Researcher: The target is a YbeY-like endoribonuclease from Euthyneura, possibly just one domain of it.

Target sequence: MSVVIRNLQRTVTLNIKQLYQNTLLLKKLCGYEEFELGVILVRNNSIRKLNKIYRECDEVTDVLAFPYHEIKPNEHISYLHLKDEERMLGDIVLALPYIKAESQKHKEDLDSVLLTMIAHGLCHLIGFDHETKEQWEEMYKKELDILNKFNNTAGYKCSPLLSVGH

Starting minibinder: MDAVFERLFQIIQQFEQRVQKARSVYALDAAASGSSPSARRRVRREFREVMRELERQFRKALRQLAEDYDRQ

Predicted starting complex, target first:
Amino acid sequence: MSVVIRNLQRTVTLNIKQLYQNTLLLKKLCGYEEFELGVILVRNNSIRKLNKIYRECDEVTDVLAFPYHEIKPNEHISYLHLKDEERMLGDIVLALPYIKAESQKHKEDLDSVLLTMIAHGLCHLIGFDHETKEQWEEMYKKELDILNKFNNTAGYKCSPLLSVGH
Amino acid sequence: MDAVFERLFQIIQQFEQRVQKARSVYALDAAASGSSPSARRRVRREFREVMRELERQFRKALRQLAEDYDRQ
């Protein structure tokens, strides 16, 4: 199974081939190599409208995740009992102009910030959340584990999105 | 390109509304199934089938939007 990248913006130029390969590796490191993942790249306006609908508070976020399975944290679902069309993790929506602004503000590589947010979205798709302190800590540990392995393999310096006390 | 992002918004909004409706129906059917294990399994199976179809329709709509955008 693969990654499907739907680029619905022309404001930020990206190496889509490289993004595809790095996202495949992140998905594999999450333990879901045999599942398809959708990534949708948009401008800020669409994300804000979506956040307003799905979060009762009007919060700006870089990442929205739409999971296709009800997976519990640290649970793993096997693809072996699923039909091909059920071997889908879900979709992640990313606001590229916002991500680019954040990377410039913090003097971070755009690709590293983008991959951090994809890892964050993947954690949501596999059942993690951060509404409580305990959920936050579990999700942070998962993000850190995935990104440490990814950095070592792919040569990036991605940091977890859920950084505390920094 | 407000039109592309408005289509995406509508696709997601319709998906989430249908998901919420399906979850509401499932909650009612689950409550009505009582203590019957076979009735519970049937209700859960039917819910999974509804969700699978909604997800298929969502993916199809996203694919079409992306194809239309690429052909502009």
């Amino acid at each position: 199974m693969s990654v499907v990248i739907r680029n619905l913006q022309r404001t930020v130029t990206l190496n889509i081939k490289q993004l595809y390969q790095n996202t495949l590796l992140l998905k594999k490191l999450c333990g879901y190599e045999e599942f398809e993942l959708g990534v949708i790249l948009v401008r800020n306006n669409s994300i804000r409208k979506l956040n307003k609908i799905y979060r009762e508070c009007d919060e700006v976020t870089d990442v929205l995740a739409f999971p296709y399975h009800e997976i519990k944290p640290n649970e793993h679902i096997s693809y072996l009992h699923l039909k091909d069309e059920e071997r889908m993790l879900g979709d992640i929506v990313l606001a590229l102009p916002y991500i680019k602004a954040e990377s410039q503000k913090h003097k971070e590589d755009l690709d590293s910030v983008l991959l951090t947010m994809i890892a964050h979205g993947l954690c949501h798709l596999i059942g993690f959340d951060h509404e409580t302190k305990e959920q936050w800590e579990e999700m942070y540990k998962k993000e850190l584990d995935i990104l440490n392995k990814f950095n070592n393999t792919a040569g990036y310096k991605c940091s977890p999105l859920l950084s505390v006390g920094h | 390109m407000d039109a592309v992002f408005e289509r995406l918004f509508q696709i997601i909004q319709q998906f989430e509304q249908r998901v919420q409706k399906a979850r509401s129906v499932y909650a009612l059917d689950a409550a009505a199934s009582g203590s019957s294990p076979s009735a519970r399994r049937r209700v859960r199976r039917e819910f999974r089938e509804v969700m699978r179809e909604l997800e298929r329709q969502f993916r199809k709509a996203l694919r079409q939007l992306a194809e239309d955008y690429d052909r502009q």

How does the binder sit?

Modeller: Its first helix lies against the target helix bearing Ser46, Lys49, Leu50 and Tyr54. Its second covers target strand residues Arg6 and Ile40 and the loops around Leu8, Tyr68 and Glu85. All structures and binding outcomes here are computed predictions, and none has been measured.

Researcher: Take glutamine in place of binder Leu62, with lysine in place of Ala66. Both originals touch target Arg6, and the leucine also meets Ile40. How would you classify the effect on binding?

Modeller: Sharply decreased, by prediction, with no reliable placement for the mutant. Glutamine may spoil a hydrophobic contact, or lysine may repel Arg6.

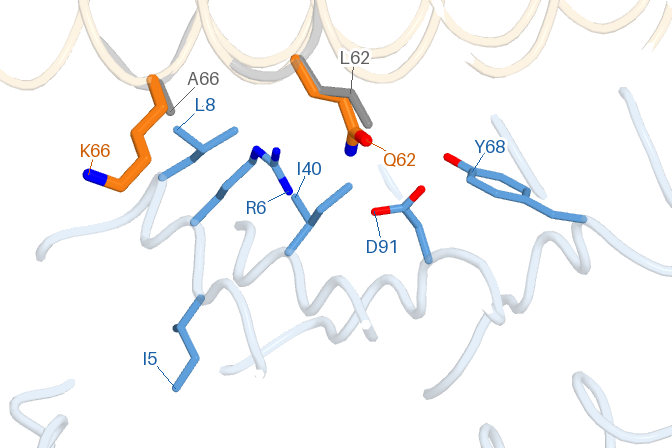
Gln62 and Lys66 overlaid on the earlier pose near target Arg6 and Ile40, with old side chains gray, new ones orange and target residues blue. Each close-up shows one of several predicted models, with close polar atoms joined by dashes; the discussion ignores those that don't recur across predictions.

Researcher: Should I expect a boost from proline in place of Glu16, plus arginine in place of Glu55? The former rests on target Tyr54 and Phe66, the latter on Tyr68.

Modeller: No, expect a decline, and the pose becomes uncertain. Proline disrupts helices, making it a plausible cause, though the charge reversal could contribute.

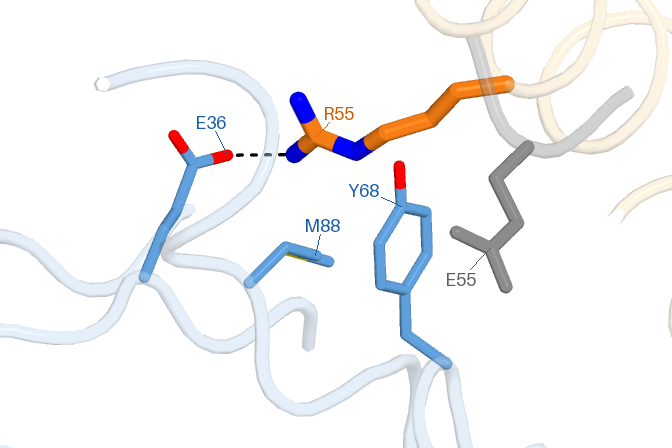
Arginine in place of Glu55, with target Glu36, Tyr68 and Met88.

Researcher: Phe58 leans on target Tyr68. Does tyrosine in its place push affinity up or down?

Modeller: Up, in the prediction, so this becomes the incumbent, the best design so far. The added hydroxyl hydrogen-bonds to target Asp91, which probably explains the gain. Binder Arg23 also reaches target Tyr68 and Glu70, and binder Leu8 meets Ile40.

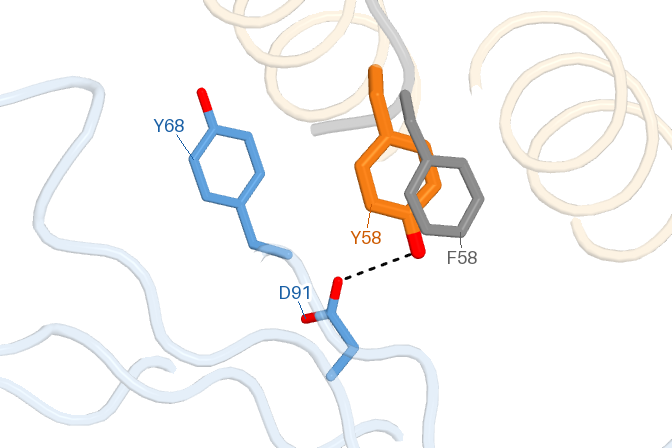
Tyrosine in place of Phe58, with target Tyr68 and Asp91.

Researcher: Consider methionine in place of that Leu8, and tyrosine in place of Arg23, which bonds to the target's Tyr68 backbone and pairs with Glu70. Would that improve on the incumbent?

Modeller: No, a large predicted setback, without a dependable pose. Tyrosine cannot keep the salt bridge, and flexible methionine may fit Ile40 less well.

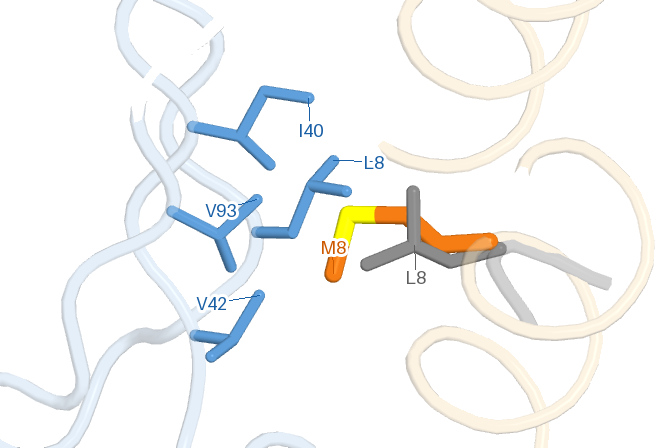
Methionine in place of binder Leu8, overlaid on the earlier pose by target Leu8, Ile40 and Val42.

Researcher: Does it bind better with valine in place of Phe9 and glutamine in place of Glu16? Phe9 now contacts target Leu50 and Tyr54, and Glu16 contacts Tyr54 and Phe66.

Modeller: Yes, predicted binding rises greatly, and both edits stay. Val9 nestles against target Ser46, Lys49 and Leu50, Gln16 keeps its aromatic neighbours, and binder Ile12 regains contact with Leu50. A smaller residue may seat the helix better, and a neutral one may suit the rings, but I cannot divide the credit.

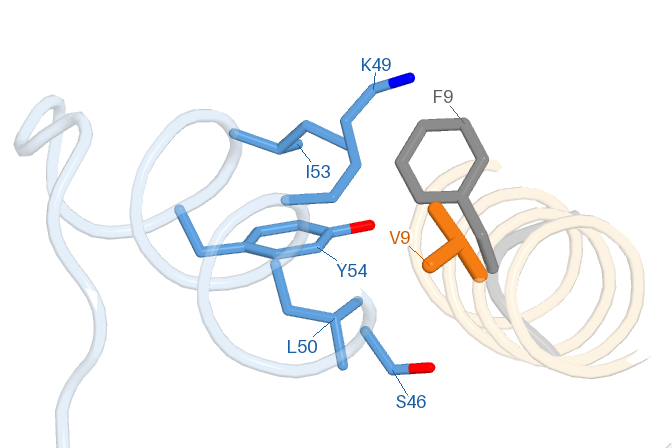
Valine in place of Phe9, with target Ser46, Lys49, Leu50 and Tyr54.

Researcher: Glu6 currently has no lasting target contact. Classify glutamine in its place.

Modeller: Essentially unchanged in predicted binding, so Glu6 stays. Glutamine finds no steady partner either, suggesting this charge matters little.

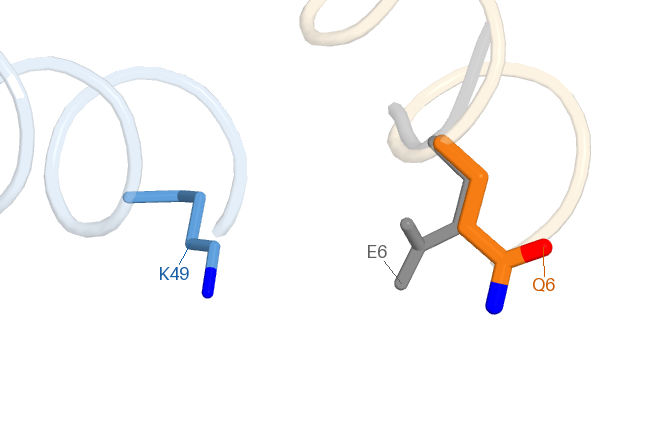
Glutamine in place of Glu6, with target Lys49.

Researcher: Should I expect a boost from valine in place of Gln16, beside target Tyr54 and Phe66, and glutamate in place of Arg23, the partner of Tyr68 and Glu70?

Modeller: No, expect a steep decline. Val16 still meets both rings, while Glu23 loses the arginine's contacts and brings the same charge as target Glu70. That makes position 23 the likelier cause.

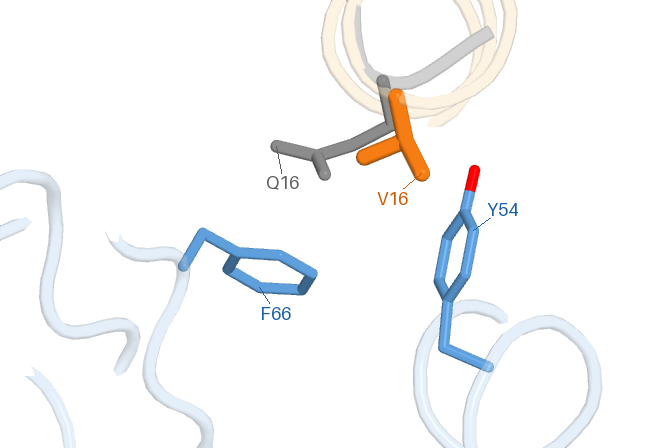
Valine in place of Gln16, with target Tyr54 and Phe66.

Researcher: Arg52 lies against target Glu85 and pairs with Glu86, while Leu62 covers Arg6 and Ile40. Up or down with tyrosine in place of Arg52 and arginine in place of Leu62?

Modeller: Far down, the prediction says, with no trustworthy pose. Removing a salt bridge could hurt, as could putting positive charge beside Arg6 and hydrophobic Ile40.

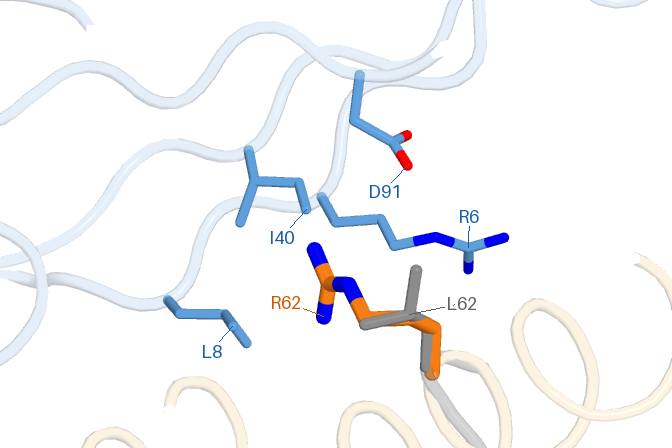
Arginine in place of Leu62, overlaid on the earlier pose near target Arg6 and Ile40.

Researcher: Would tyrosine in place of Phe15 and phenylalanine in place of Tyr69 improve on the incumbent? Phe15 touches target Tyr68, and Tyr69 lines the loop from Leu8 to Arg10.

Modeller: Yes, a predicted improvement, and both carry forward. Phe69 keeps the loop contacts, including a backbone hydrogen bond to Arg10, and adds target Asn7. Tyr15 only grazes Tyr68, and binder Arg59 pairs with target Asp91. The ring may fit the loop better without its hydroxyl, though neither edit is isolated.

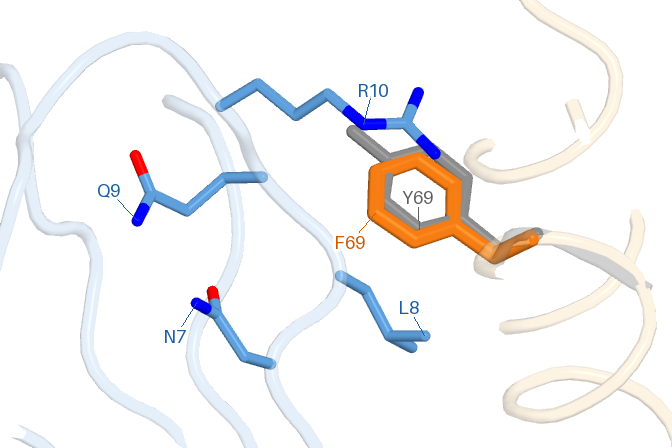
Phenylalanine in place of Tyr69, with target Asn7 through Arg10.

Researcher: Is binding better with arginine in place of Tyr15, at the edge of target Tyr68, and aspartate in place of Glu55, which contacts Tyr68 and Met88?

Modeller: No, predicted binding stays about the same, and the incumbent remains. Arg15 just brushes Pro67 and Tyr68, while the shorter Asp55 keeps Tyr68 but loses Met88. That Met88 contact seems dispensable.

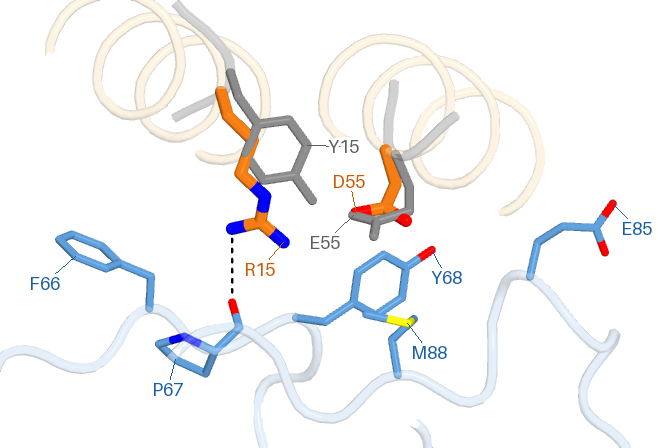
Aspartate in place of Glu55 and arginine in place of Tyr15, near target Pro67, Tyr68 and Met88.

Researcher: Classify tyrosine in place of Arg23 alone. The arginine still holds the target's Tyr68 backbone and Glu70.

Modeller: Strongly decreased, as modelled. Tyrosine hardly reaches Glu70, and both the hydrogen bond and the salt bridge disappear. This isolates Arg23 as important, and its loss could explain both earlier declines involving it.

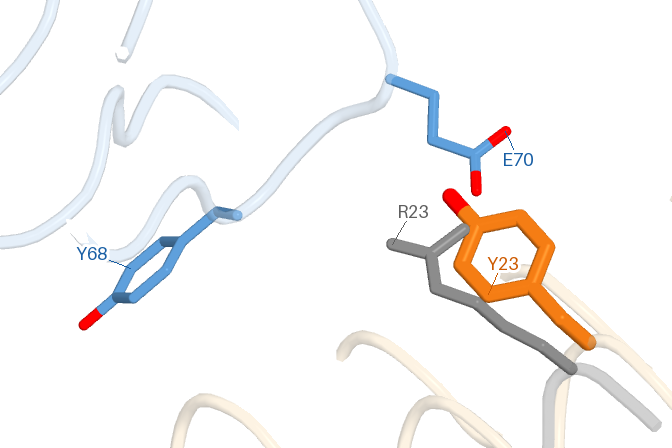
Tyrosine in place of Arg23, with target Tyr68 and Glu70.

Researcher: Should I expect a boost from lysine in place of Glu55, on target Tyr68 and Met88, with leucine in place of Asp70, which skims Arg10?

Modeller: No, expect a decline. Lys55 keeps only Tyr68, and Leu70 stays marginal. The contacts explain little, though both mutants with a positive residue at 55 fare worse, each alongside another edit.

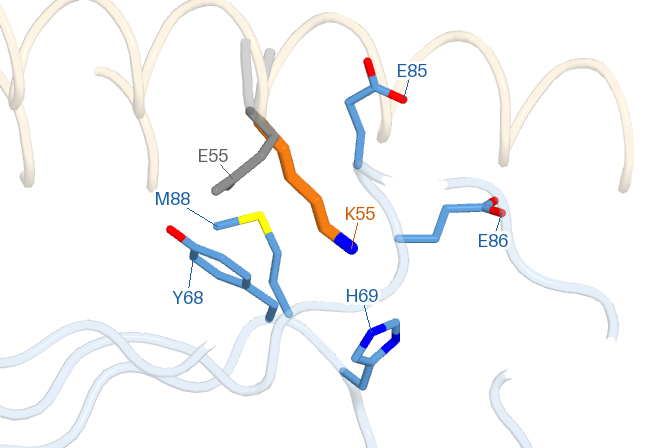
Lysine in place of Glu55, near target Tyr68, Glu85 and Met88.

Researcher: Asp2 pairs with target Arg43, and Phe5 lies over Asn45, Ser46 and Lys49. Up or down with threonine in place of Asp2 and glutamate in place of Phe5?

Modeller: Up, by prediction, giving a new incumbent. Glu5 takes over the Arg43 salt bridge, Thr2 scarcely touches that residue, and binder Met1 meets Asn45. This polar patch may suit glutamate better than a hydrophobic ring, but the gain belongs to the pair.

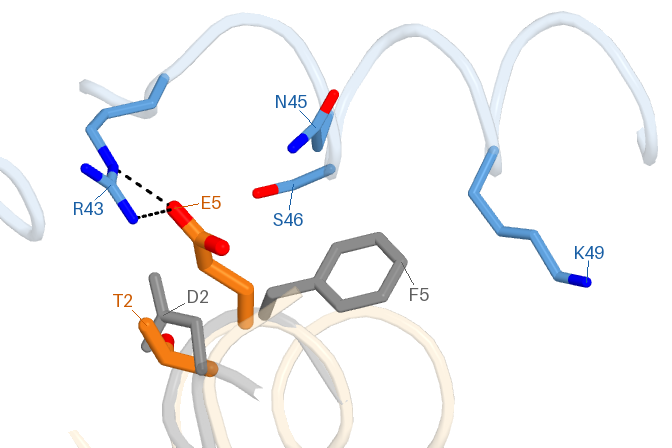
Glutamate in place of Phe5 and threonine in place of Asp2, near target Arg43, Asn45 and Ser46.

Researcher: Would lysine in place of Met51 and aspartate in place of Arg63 improve things? The originals only graze target Tyr68 and Arg6, respectively.

Modeller: No, a lateral change in the prediction, so neither is kept. Lys51 bonds to the Tyr68 backbone and Asp63 pairs with Arg6. However, binder Arg23 loses its bond to that backbone and Arg59 loses Asp91, so gains and losses may cancel.

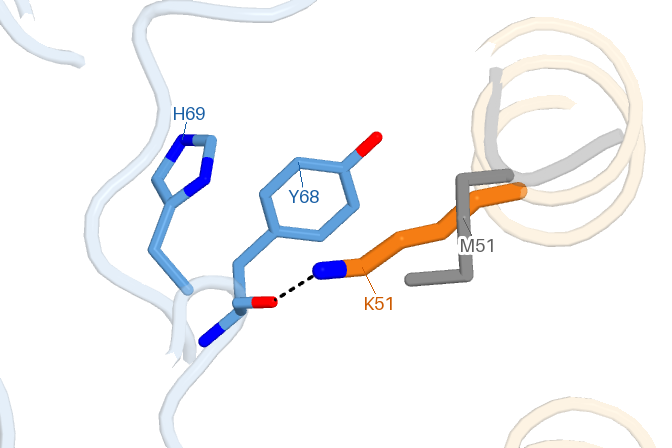
Lysine in place of Met51, with target Tyr68 and His69.

Researcher: Gln13 sits at the fringe of target Ile53 and Tyr54. Does glutamate in its place bind better?

Modeller: No, computed binding stays about level, and the incumbent stands. Glutamate is equally peripheral, probably leaving its charge in solvent.

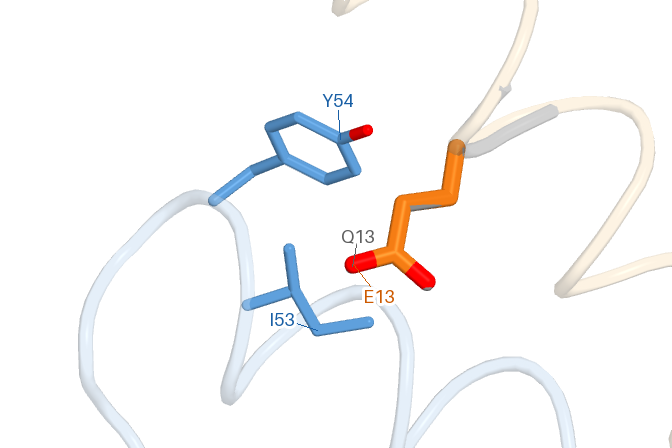
Glutamate in place of Gln13, with target Ile53 and Tyr54.

Researcher: Classify lysine in place of Met51 by itself, where methionine just skims target Tyr68.

Modeller: Predicted binding is about unchanged, so Met51 stays. Lysine again gains the Tyr68 backbone bond as Arg23 loses it, apparently trading one donor for another.

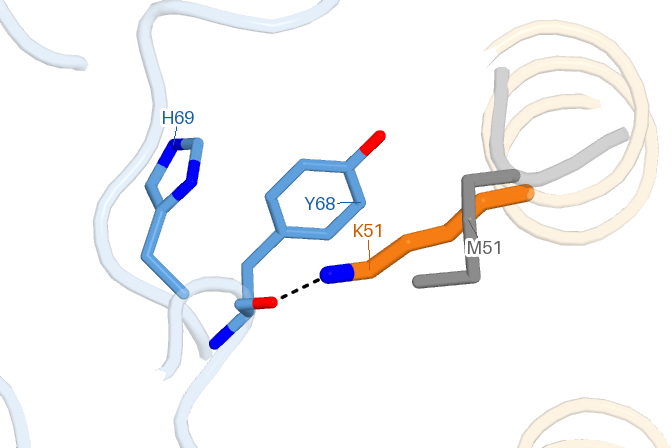
Lysine alone in place of Met51, with target Tyr68 and His69.

Researcher: Should I expect a boost from glutamine in place of Glu5, the partner of target Arg43, and tyrosine in place of Glu55, which rests on Tyr68?

Modeller: No, expect little change, and neither is adopted. Gln5 hydrogen-bonds to target Ser46 and the backbones of Leu8 and Arg43, while Tyr55 covers Tyr68 and Met88. Those contacts may simply offset the lost salt bridge.

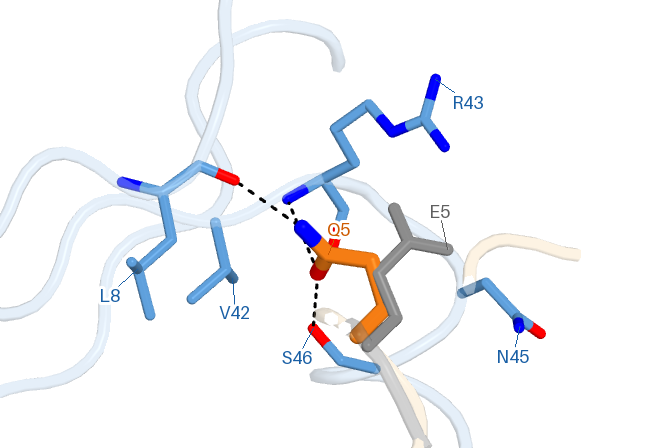
Glutamine in place of Glu5, near target Leu8, Arg43 and Ser46.

Researcher: Which design is best overall?

Modeller: The one carrying Thr2, Glu5, Val9, Tyr15, Gln16, Tyr58 and Phe69. Its modelled interface is confident, and its predicted binding is far better than the start's.

Final sequence: MTAVEERLVQIIQQYQQRVQKARSVYALDAAASGSSPSARRRVRREFREVMRELERQYRKALRQLAEDFDRQ

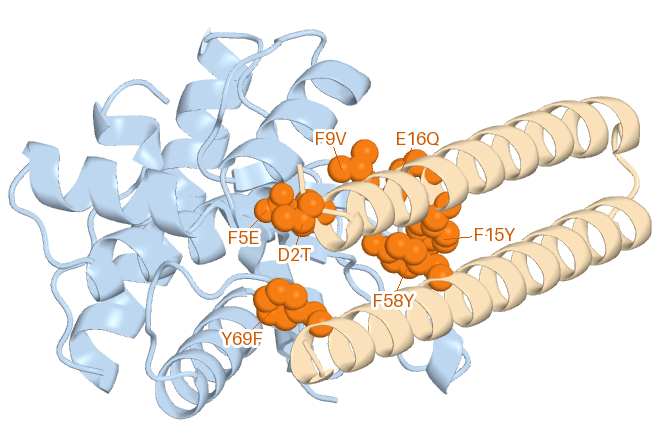
The final complex, with the target pale blue, the binder pale orange and side chains that differ from the start as orange spheres.

Researcher: What does this target want from a binder?

Modeller: The predictions most clearly favor arginine at binder position 23, facing target Tyr68 and Glu70, and tyrosine at 58, bonding to Asp91. Paired edits suggest a small hydrophobic residue at 9 against Leu50, glutamine at 16 by Tyr54 and Phe66, a polar or acidic residue at 5 near Arg43, and phenylalanine at 69 along the Asn7 to Arg10 loop.

They also favor keeping binder Leu8 and Leu62 on target Ile40, Ile12 on Leu50, and Arg52 beside Glu86, though none is changed alone. Binder positions 6, 13 and 51 tolerate the edits tried. Avoid replacing Arg23 and, more tentatively, avoid polar or charged residues at 62, proline at 16 and positive charge at 55.